Side-chain swaps in a minibinder against a penicillin-binding C-terminal domain-containing protein

Target sequence: MLSVQEARGTAGIQPVKDEPPAKIHVDPPLADQLRGGRVVIPYYAENLRIVPVYGPAALEITPRVGHIHVTVDDAPWHWLDSSGEPVILNGFPPGPHKVLIQLVNAIHVPLDQAVVEFTVPAR

Starting minibinder, 89 residues: EVTKVKDLEEISSEKLYAEDKYVVFRVTFRYDGKIYTVDVEVDKKNNTSQSSDSNGDEKLQFEQGALTVDKDDNLVLKPDATVNLIKKN

Modelled complex:
């Protein structure tokens, strides 16, 4: 686990600077995967590094770090994803669905978000 | 593929960060000869999030409530909860 000292060791000597707004860019689910019932959603984050580092001490890291939260169909819970890889979800019943992808900082405060809507085909 | 939490062998669990609303753990599981590392954010009100396993062709995806915390912020696993093994390719 990175401490504040370890997180700052490579970048923390310099003064904190204003960073541009963090933004998330999400593509529609890959059509070929969706036909098979597998939801694969590519994304990338602008001005936020997607890494598995958490907690108040990590807020001091520059350039900023964070991860995403993934919510399916307005569920009252979410998955954390700090991999930086496309979001991959299975097990949707046929019909319309939506996935909320939130870009969050290291203490899980939302910075940006996108909603992806799609229809899972009947078998 | 679908399995149960009880079929996973918990190798290690490390509490990375805890506060009033959230606890984050890094948990290492063994299943079918493979090792999976999962970052879990537990929202104390709504329970359960998961990161993907970056070291293999598959990741574990836990159903809601499979991974929770007790009153002392210790990780609690529900043995009969469902776990999906999801191919990354």
């Amino acid at each position: 686990m990175l401490s504040v000292q370890e997180a700052r060791g490579t970048a923390g000597i310099q003064p904190v600077k204003d960073e541009p707004p963090a933004k998330i860019h999400v593509d529609p689910p890959l059509a070929d995967q969706l036909r098979g019932g597998r939801v694969v959603i590519p994304y990338y984050a602008e001005n936020l590094r997607i890494v598995p580092v958490y907690g108040p001490a990590a807020l001091e890291i520059t350039p900023r770090v964070g991860h995403i939260h993934v919510t399916v169909d307005d569920a009252p819970w979410h998955w954390l994803d700090s991999s930086g890889e496309p979001v991959i979800l299975n097990g949707f019943p046929p019909g319309p669905h939506k996935v909320l992808i939130q870009l969050v900082n290291a203490i899980h405060v939302p910075l940006d978000q996108a909603v992806v809507e799609f229809t899972v085909p009947a078998r | 593929e679908v399995t149960k939490v009880k079929d996973l062998e918990e190798i290690s669990s490390e509490k990375l960060y805890a506060e009033d609303k959230y606890v984050v753990f890094r948990v290492t599981f063994r299943y079918d000869g493979k090792i999976y590392t999962v970052d879990v954010e537990v929202d104390k009100k709504n329970n359960t999030s998961q990161s993907s396993d970056s070291n293999g062709d598959e990741k574990l995806q836990f159903e809601q409530g499979a991974l929770t915390v007790d009153k002392d912020d210790n990780l609690v696993l529900k043995p009969d909860a469902t776990v999906n093994l999801i191919k990354k390719n």

The site on this penicillin-binding C-terminal domain-containing protein centered on the stretch from Trp77 to Leu80, with Tyr54 and His108 in one adjoining patch and Arg38, Glu85 and Ile88 in another. The binder met it with several strands and their loops. All structures and outcomes here were predicted from computer models of the complex, not measured.

The first variant, D39G+S51Y, came out far behind the starting design in the prediction. Binder Asp39 had hydrogen-bonded to target Tyr54, and binder Ser51 had rested against target Leu80. The variant could not be placed reliably. Losing the bond or crowding the leucine could each have been responsible.

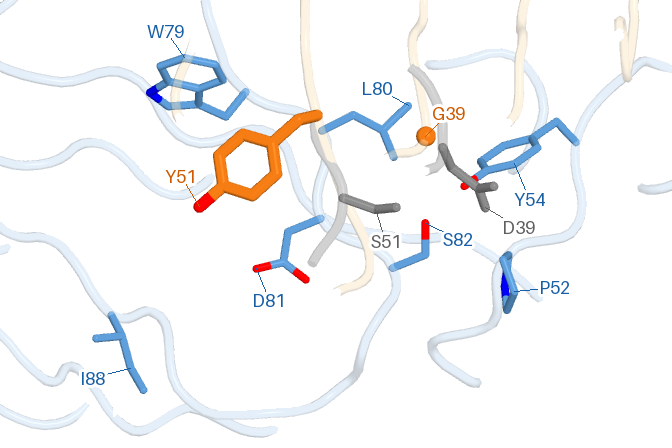
S51Y and D39G near target Tyr54, Trp79 and Leu80, with old side chains in gray, new ones in orange and target residues in blue. The close-ups each come from a single predicted structure, whose polar contacts are dashed; the description keeps to bonds found in a majority of the models.

Y17S+E41K also fell far behind, with no dependable binding arrangement. Binder Tyr17 had covered target Gly55 and Pro56, while binder Glu41 had hydrogen-bonded to target His69, His78 and His108. Lysine plausibly suited those histidines poorly, though its effect could not be separated from the loss of the tyrosine ring.

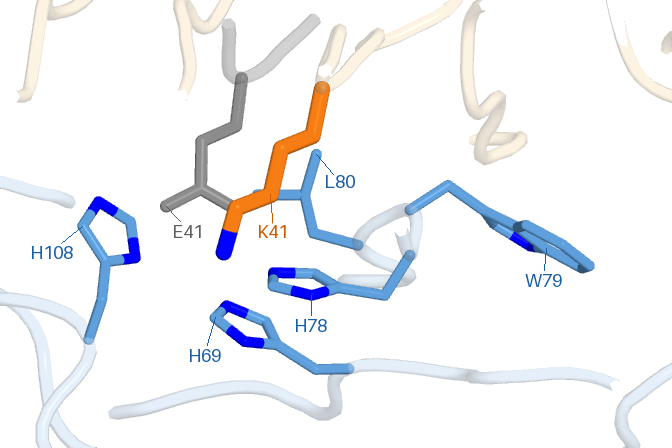
E41K among target His69, His78 and His108.

D32K finished level with the start and was not kept. Neither side chain at this binder loop position made lasting contact with the target, which probably explained why a charge reversal mattered so little.

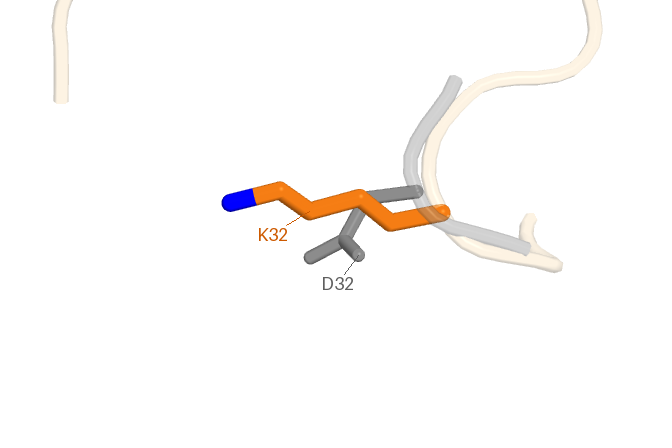
D32K, with no target residue close enough to be drawn.

With N89Q, the prediction was again about even. The binder's terminal Asn89 had made a backbone hydrogen bond to target Arg38, whereas glutamine only grazed target Gln33 and Arg38. That bond appeared dispensable.

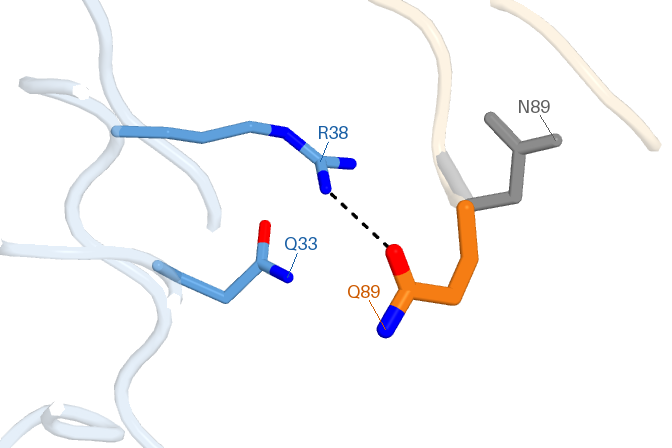
N89Q beside target Gln33 and Arg38.

Y22F+D39I landed far behind the start. Binder Tyr22 had leaned on target His108, and binder Asp39 had bonded to target Tyr54. Both swaps removed hydrogen-bonding groups, but the modeled complex was too uncertain to show which loss mattered.

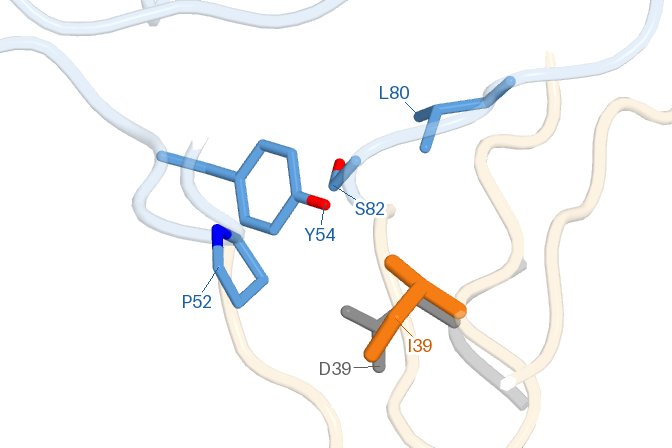
D39I near target Pro52, Tyr54 and Leu80.

The prediction put N46Y+K88E far behind as well. Binder Lys88 had formed a salt bridge with target Glu85, a backbone hydrogen bond to target Arg38 and a packing contact with target Ile88. Glutamate gave these up and set a negative charge beside Glu85. Repulsion was a likely cause, and new packing by binder Tyr46 on target Pro76 and binder Tyr22 on target His78 did not compensate.

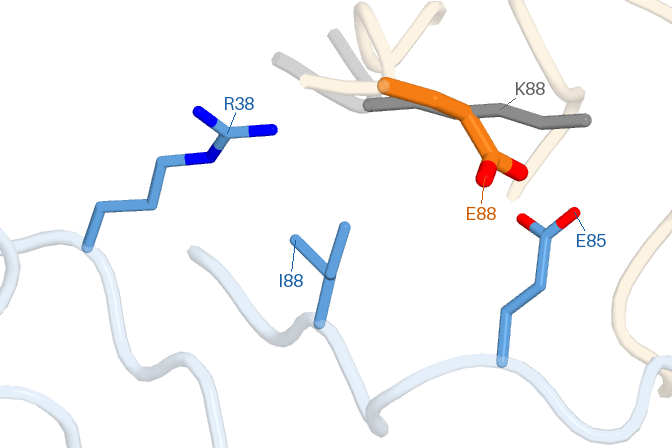
K88E with target Arg38, Glu85 and Ile88.

E14L+K88D trailed the start by a wide margin and could not be positioned with confidence. Binder Glu14 had made no regular target contact, so suspicion fell on the second acidic replacement for Lys88, although neither was tested alone.

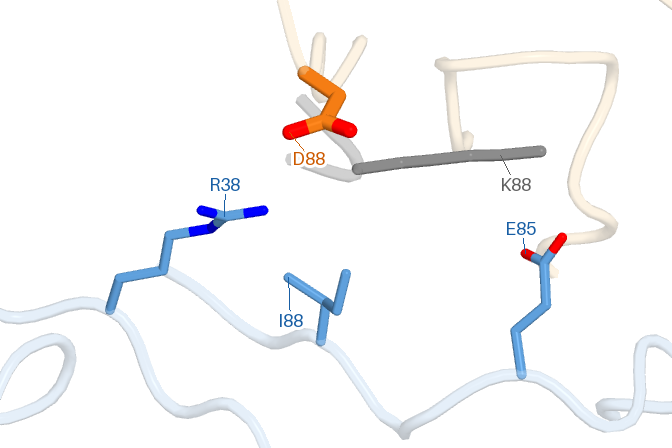
K88D, laid onto the earlier design's pose, near target Arg38, Glu85 and Ile88.

V24Q+Q64L came out level, leaving the start as the best design so far. Binder Gln24 kept valine's contact with target Tyr54 and added a hydrogen bond to target His108. Binder Leu64 lost glutamine's hydrogen bond to target Trp77 but lay against both Trp77 and Trp79, while binder Thr48 reached target His78. The swaps may have been neutral or may have offset each other.

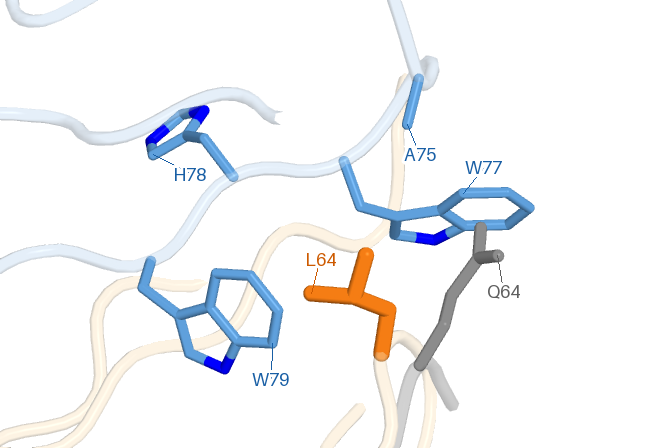
Q64L beside target Trp77, His78 and Trp79.

V24I came out ahead in the prediction and became the best design so far. On the binder's third strand, valine had touched only target Tyr54, while isoleucine also reached Leu80. Its extra carbon probably filled space between these two side chains. Nearby, binder Glu41 gained packing against target His78 and lost its hydrogen bond to target His69.

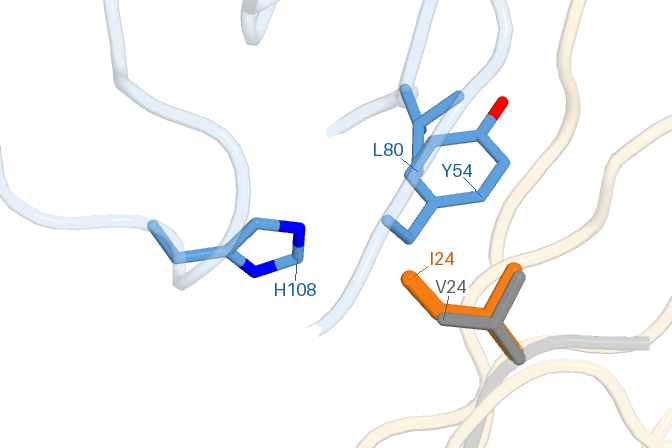
V24I with target Tyr54, Leu80 and His108.

Built on that design, R26M+E41N dropped far behind, and no trustworthy complex emerged. Binder Arg26 had hydrogen-bonded to the backbone of target Pro52, which methionine's side chain could not do. Asparagine was shorter than binder Glu41 and uncharged, so it may also have served target His78 and His108 less well.

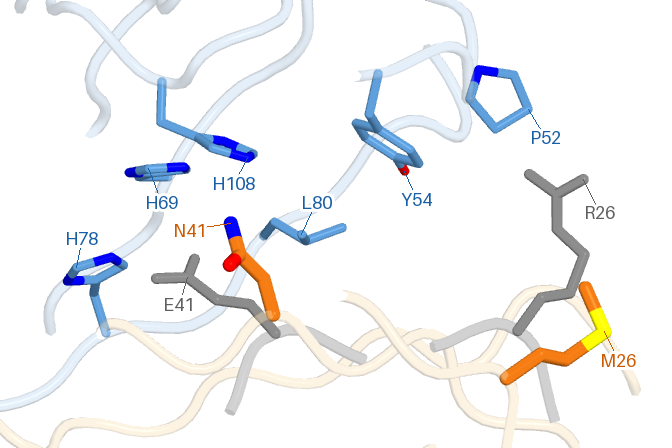
E41N and R26M near target Pro52, Tyr54, His78 and His108.

I86L made no real difference to the prediction and was set aside. In the best design so far, binder Ile86 touched target Asn90. Leucine touched target Ile88 too, but the added contact brought no evident benefit.

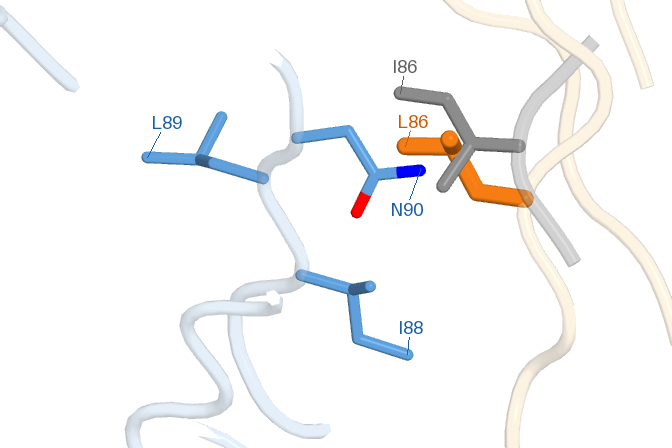
I86L beside target Ile88, Leu89 and Asn90.

D39I, this time alone, came out far behind. Isoleucine still lay against target Tyr54 but could not hydrogen-bond to it, and binder Arg26 lost its bond to the backbone of target Pro52. This suggested that Asp39 both anchored the tyrosine and helped position Arg26. Its removal could also have accounted for the two earlier setbacks involving this position.

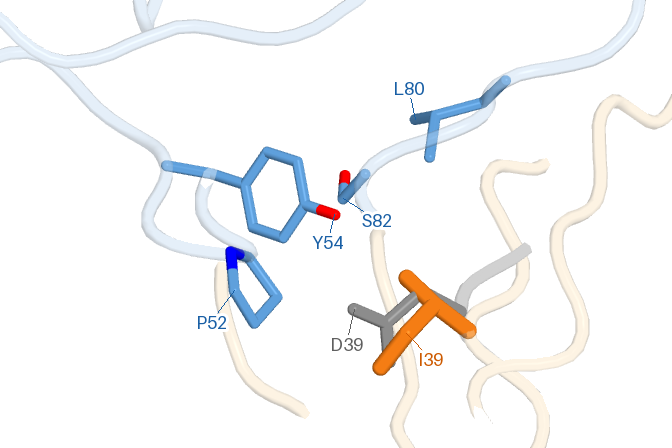
D39I with target Pro52, Tyr54, Leu80 and Ser82.

Q50G+Q61L moved ahead in the prediction, and both swaps were carried forward with V24I. Binder Gln50 had rested on target Trp79 and shared a backbone hydrogen bond with target Leu80, whereas glycine only skimmed them. Binder Leu61 kept glutamine's contact with Trp79. Hydrogen bonds were gained from binder Asn46 to the target Pro76 backbone, from the binder Phe62 backbone to Trp79, and from binder Asn84 to target Asn90. Leucine may have suited the indole ring better, or glycine may have let the loop settle, but neither effect was isolated.

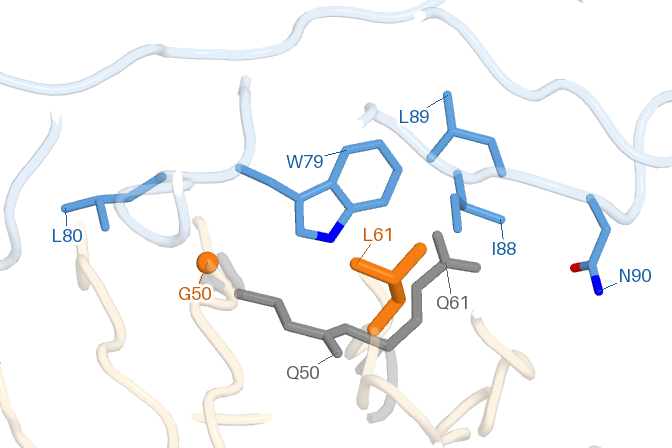
Q50G and Q61L near target Trp79, Leu80 and Ile88.

Against this new best design so far, I24L+E41L finished far behind and lacked a credible placement. Binder Ile24 had spanned target Tyr54 and Leu80, and binder Glu41 had bonded to target His78. Leucine changed the branching at the first position and removed the polar group at the second, and either could have spoiled the fit.

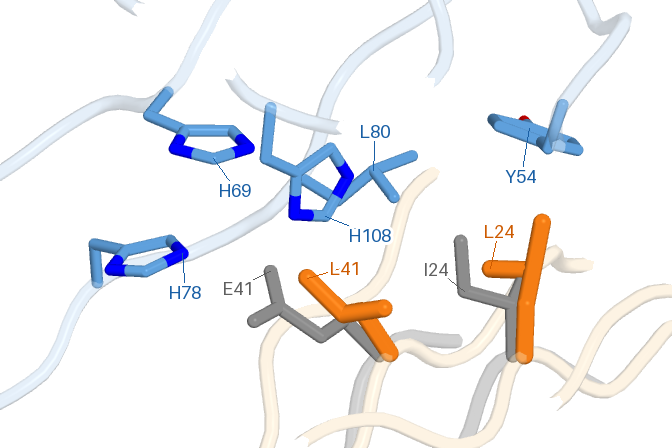
E41L and I24L, laid onto the earlier design's pose, near target Tyr54, His78, Leu80 and His108.

For T48P+L61Q, the predicted result was far behind too. Proline lost binder Thr48's contact with target Trp77, while binder Gln61 still met target Trp79. The hydrogen bond to the target Pro76 backbone passed from binder Asn46 to Asn47, which also touched Trp77. Binder Lys59 traded its salt bridge with target Asp81 for a bond to the target Ile88 backbone. Because proline may have distorted the loop, this pair did not establish the value of Leu61.

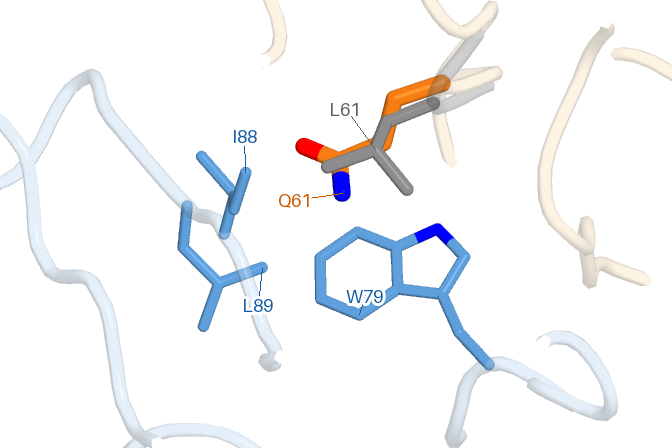
L61Q beside target Trp79, Ile88 and Leu89.

E41H came out behind in the prediction. Histidine kept the hydrogen bond to target His78 and packed against target His69, Leu80 and His108. However, binder Ile24 exchanged its contact with Leu80 for His108, and binder Lys59 again lost its salt bridge with target Asp81. The ring seemed a partial substitute for glutamate, perhaps too bulky or missing a useful charge.

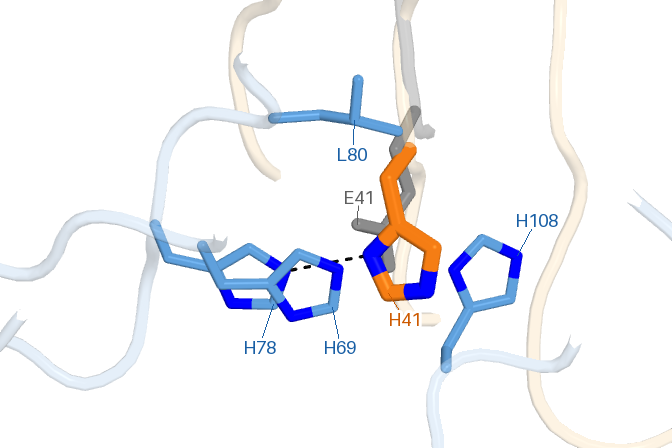
E41H among target His69, His78, Leu80 and His108.

The reversal I24V fell behind, so isoleucine stayed. Valine retained target Tyr54 but no longer reached Leu80, and binder Glu41 regained its bond to target His69 while losing its packing on His78. This mirrored the earlier swap and supported the value of the extra carbon.

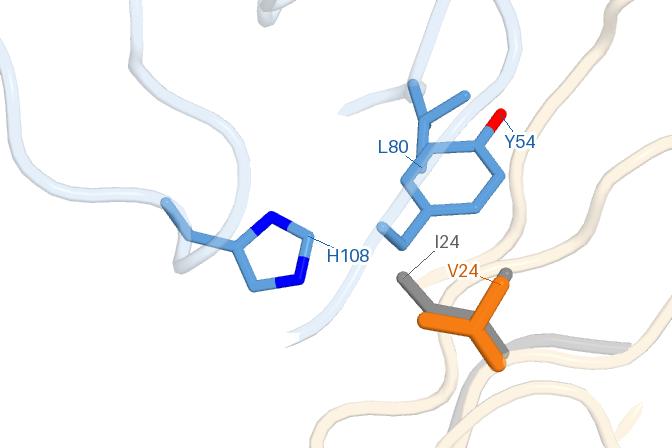
I24V with target Tyr54, Leu80 and His108.

The best design overall carried V24I+Q50G+Q61L and came out far ahead of the start in the prediction, with a confidently modeled interface.

Final sequence: EVTKVKDLEEISSEKLYAEDKYVIFRVTFRYDGKIYTVDVEVDKKNNTSGSSDSNGDEKLLFEQGALTVDKDDNLVLKPDATVNLIKKN

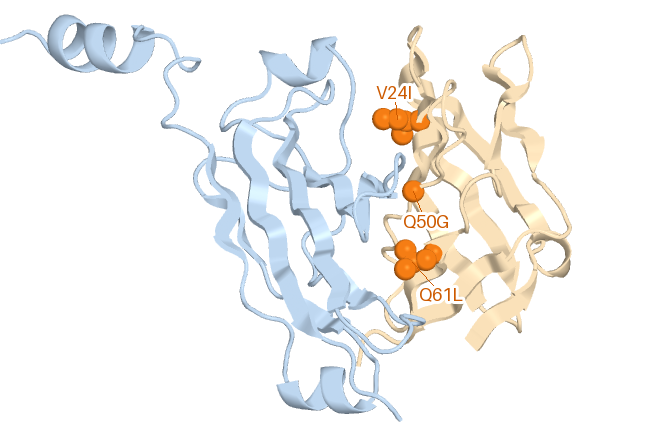
The whole final complex, with the target in pale blue, the binder in pale orange and the side chains that differ from the start as orange spheres.

The predictions favored a binder that combined close hydrophobic packing with specific polar anchors. The clearest evidence supported isoleucine at binder position 24, spanning target Tyr54 and Leu80, aspartate at 39, bonded to Tyr54, and glutamate at 41, against target His78 and His108. Binder Gly50 and Leu61 were favored as a pair near target Trp79. Paired swaps gave less direct support for keeping binder Arg26 by the target Pro52 backbone and binder Lys88 opposite target Glu85.

Binder positions 32, 86 and 89 tolerated the swaps tried. The predictions argued against a nonpolar residue at 39, replacing Glu41 or shortening Ile24 to valine, and, less certainly, against an acid at 88 or proline at 48.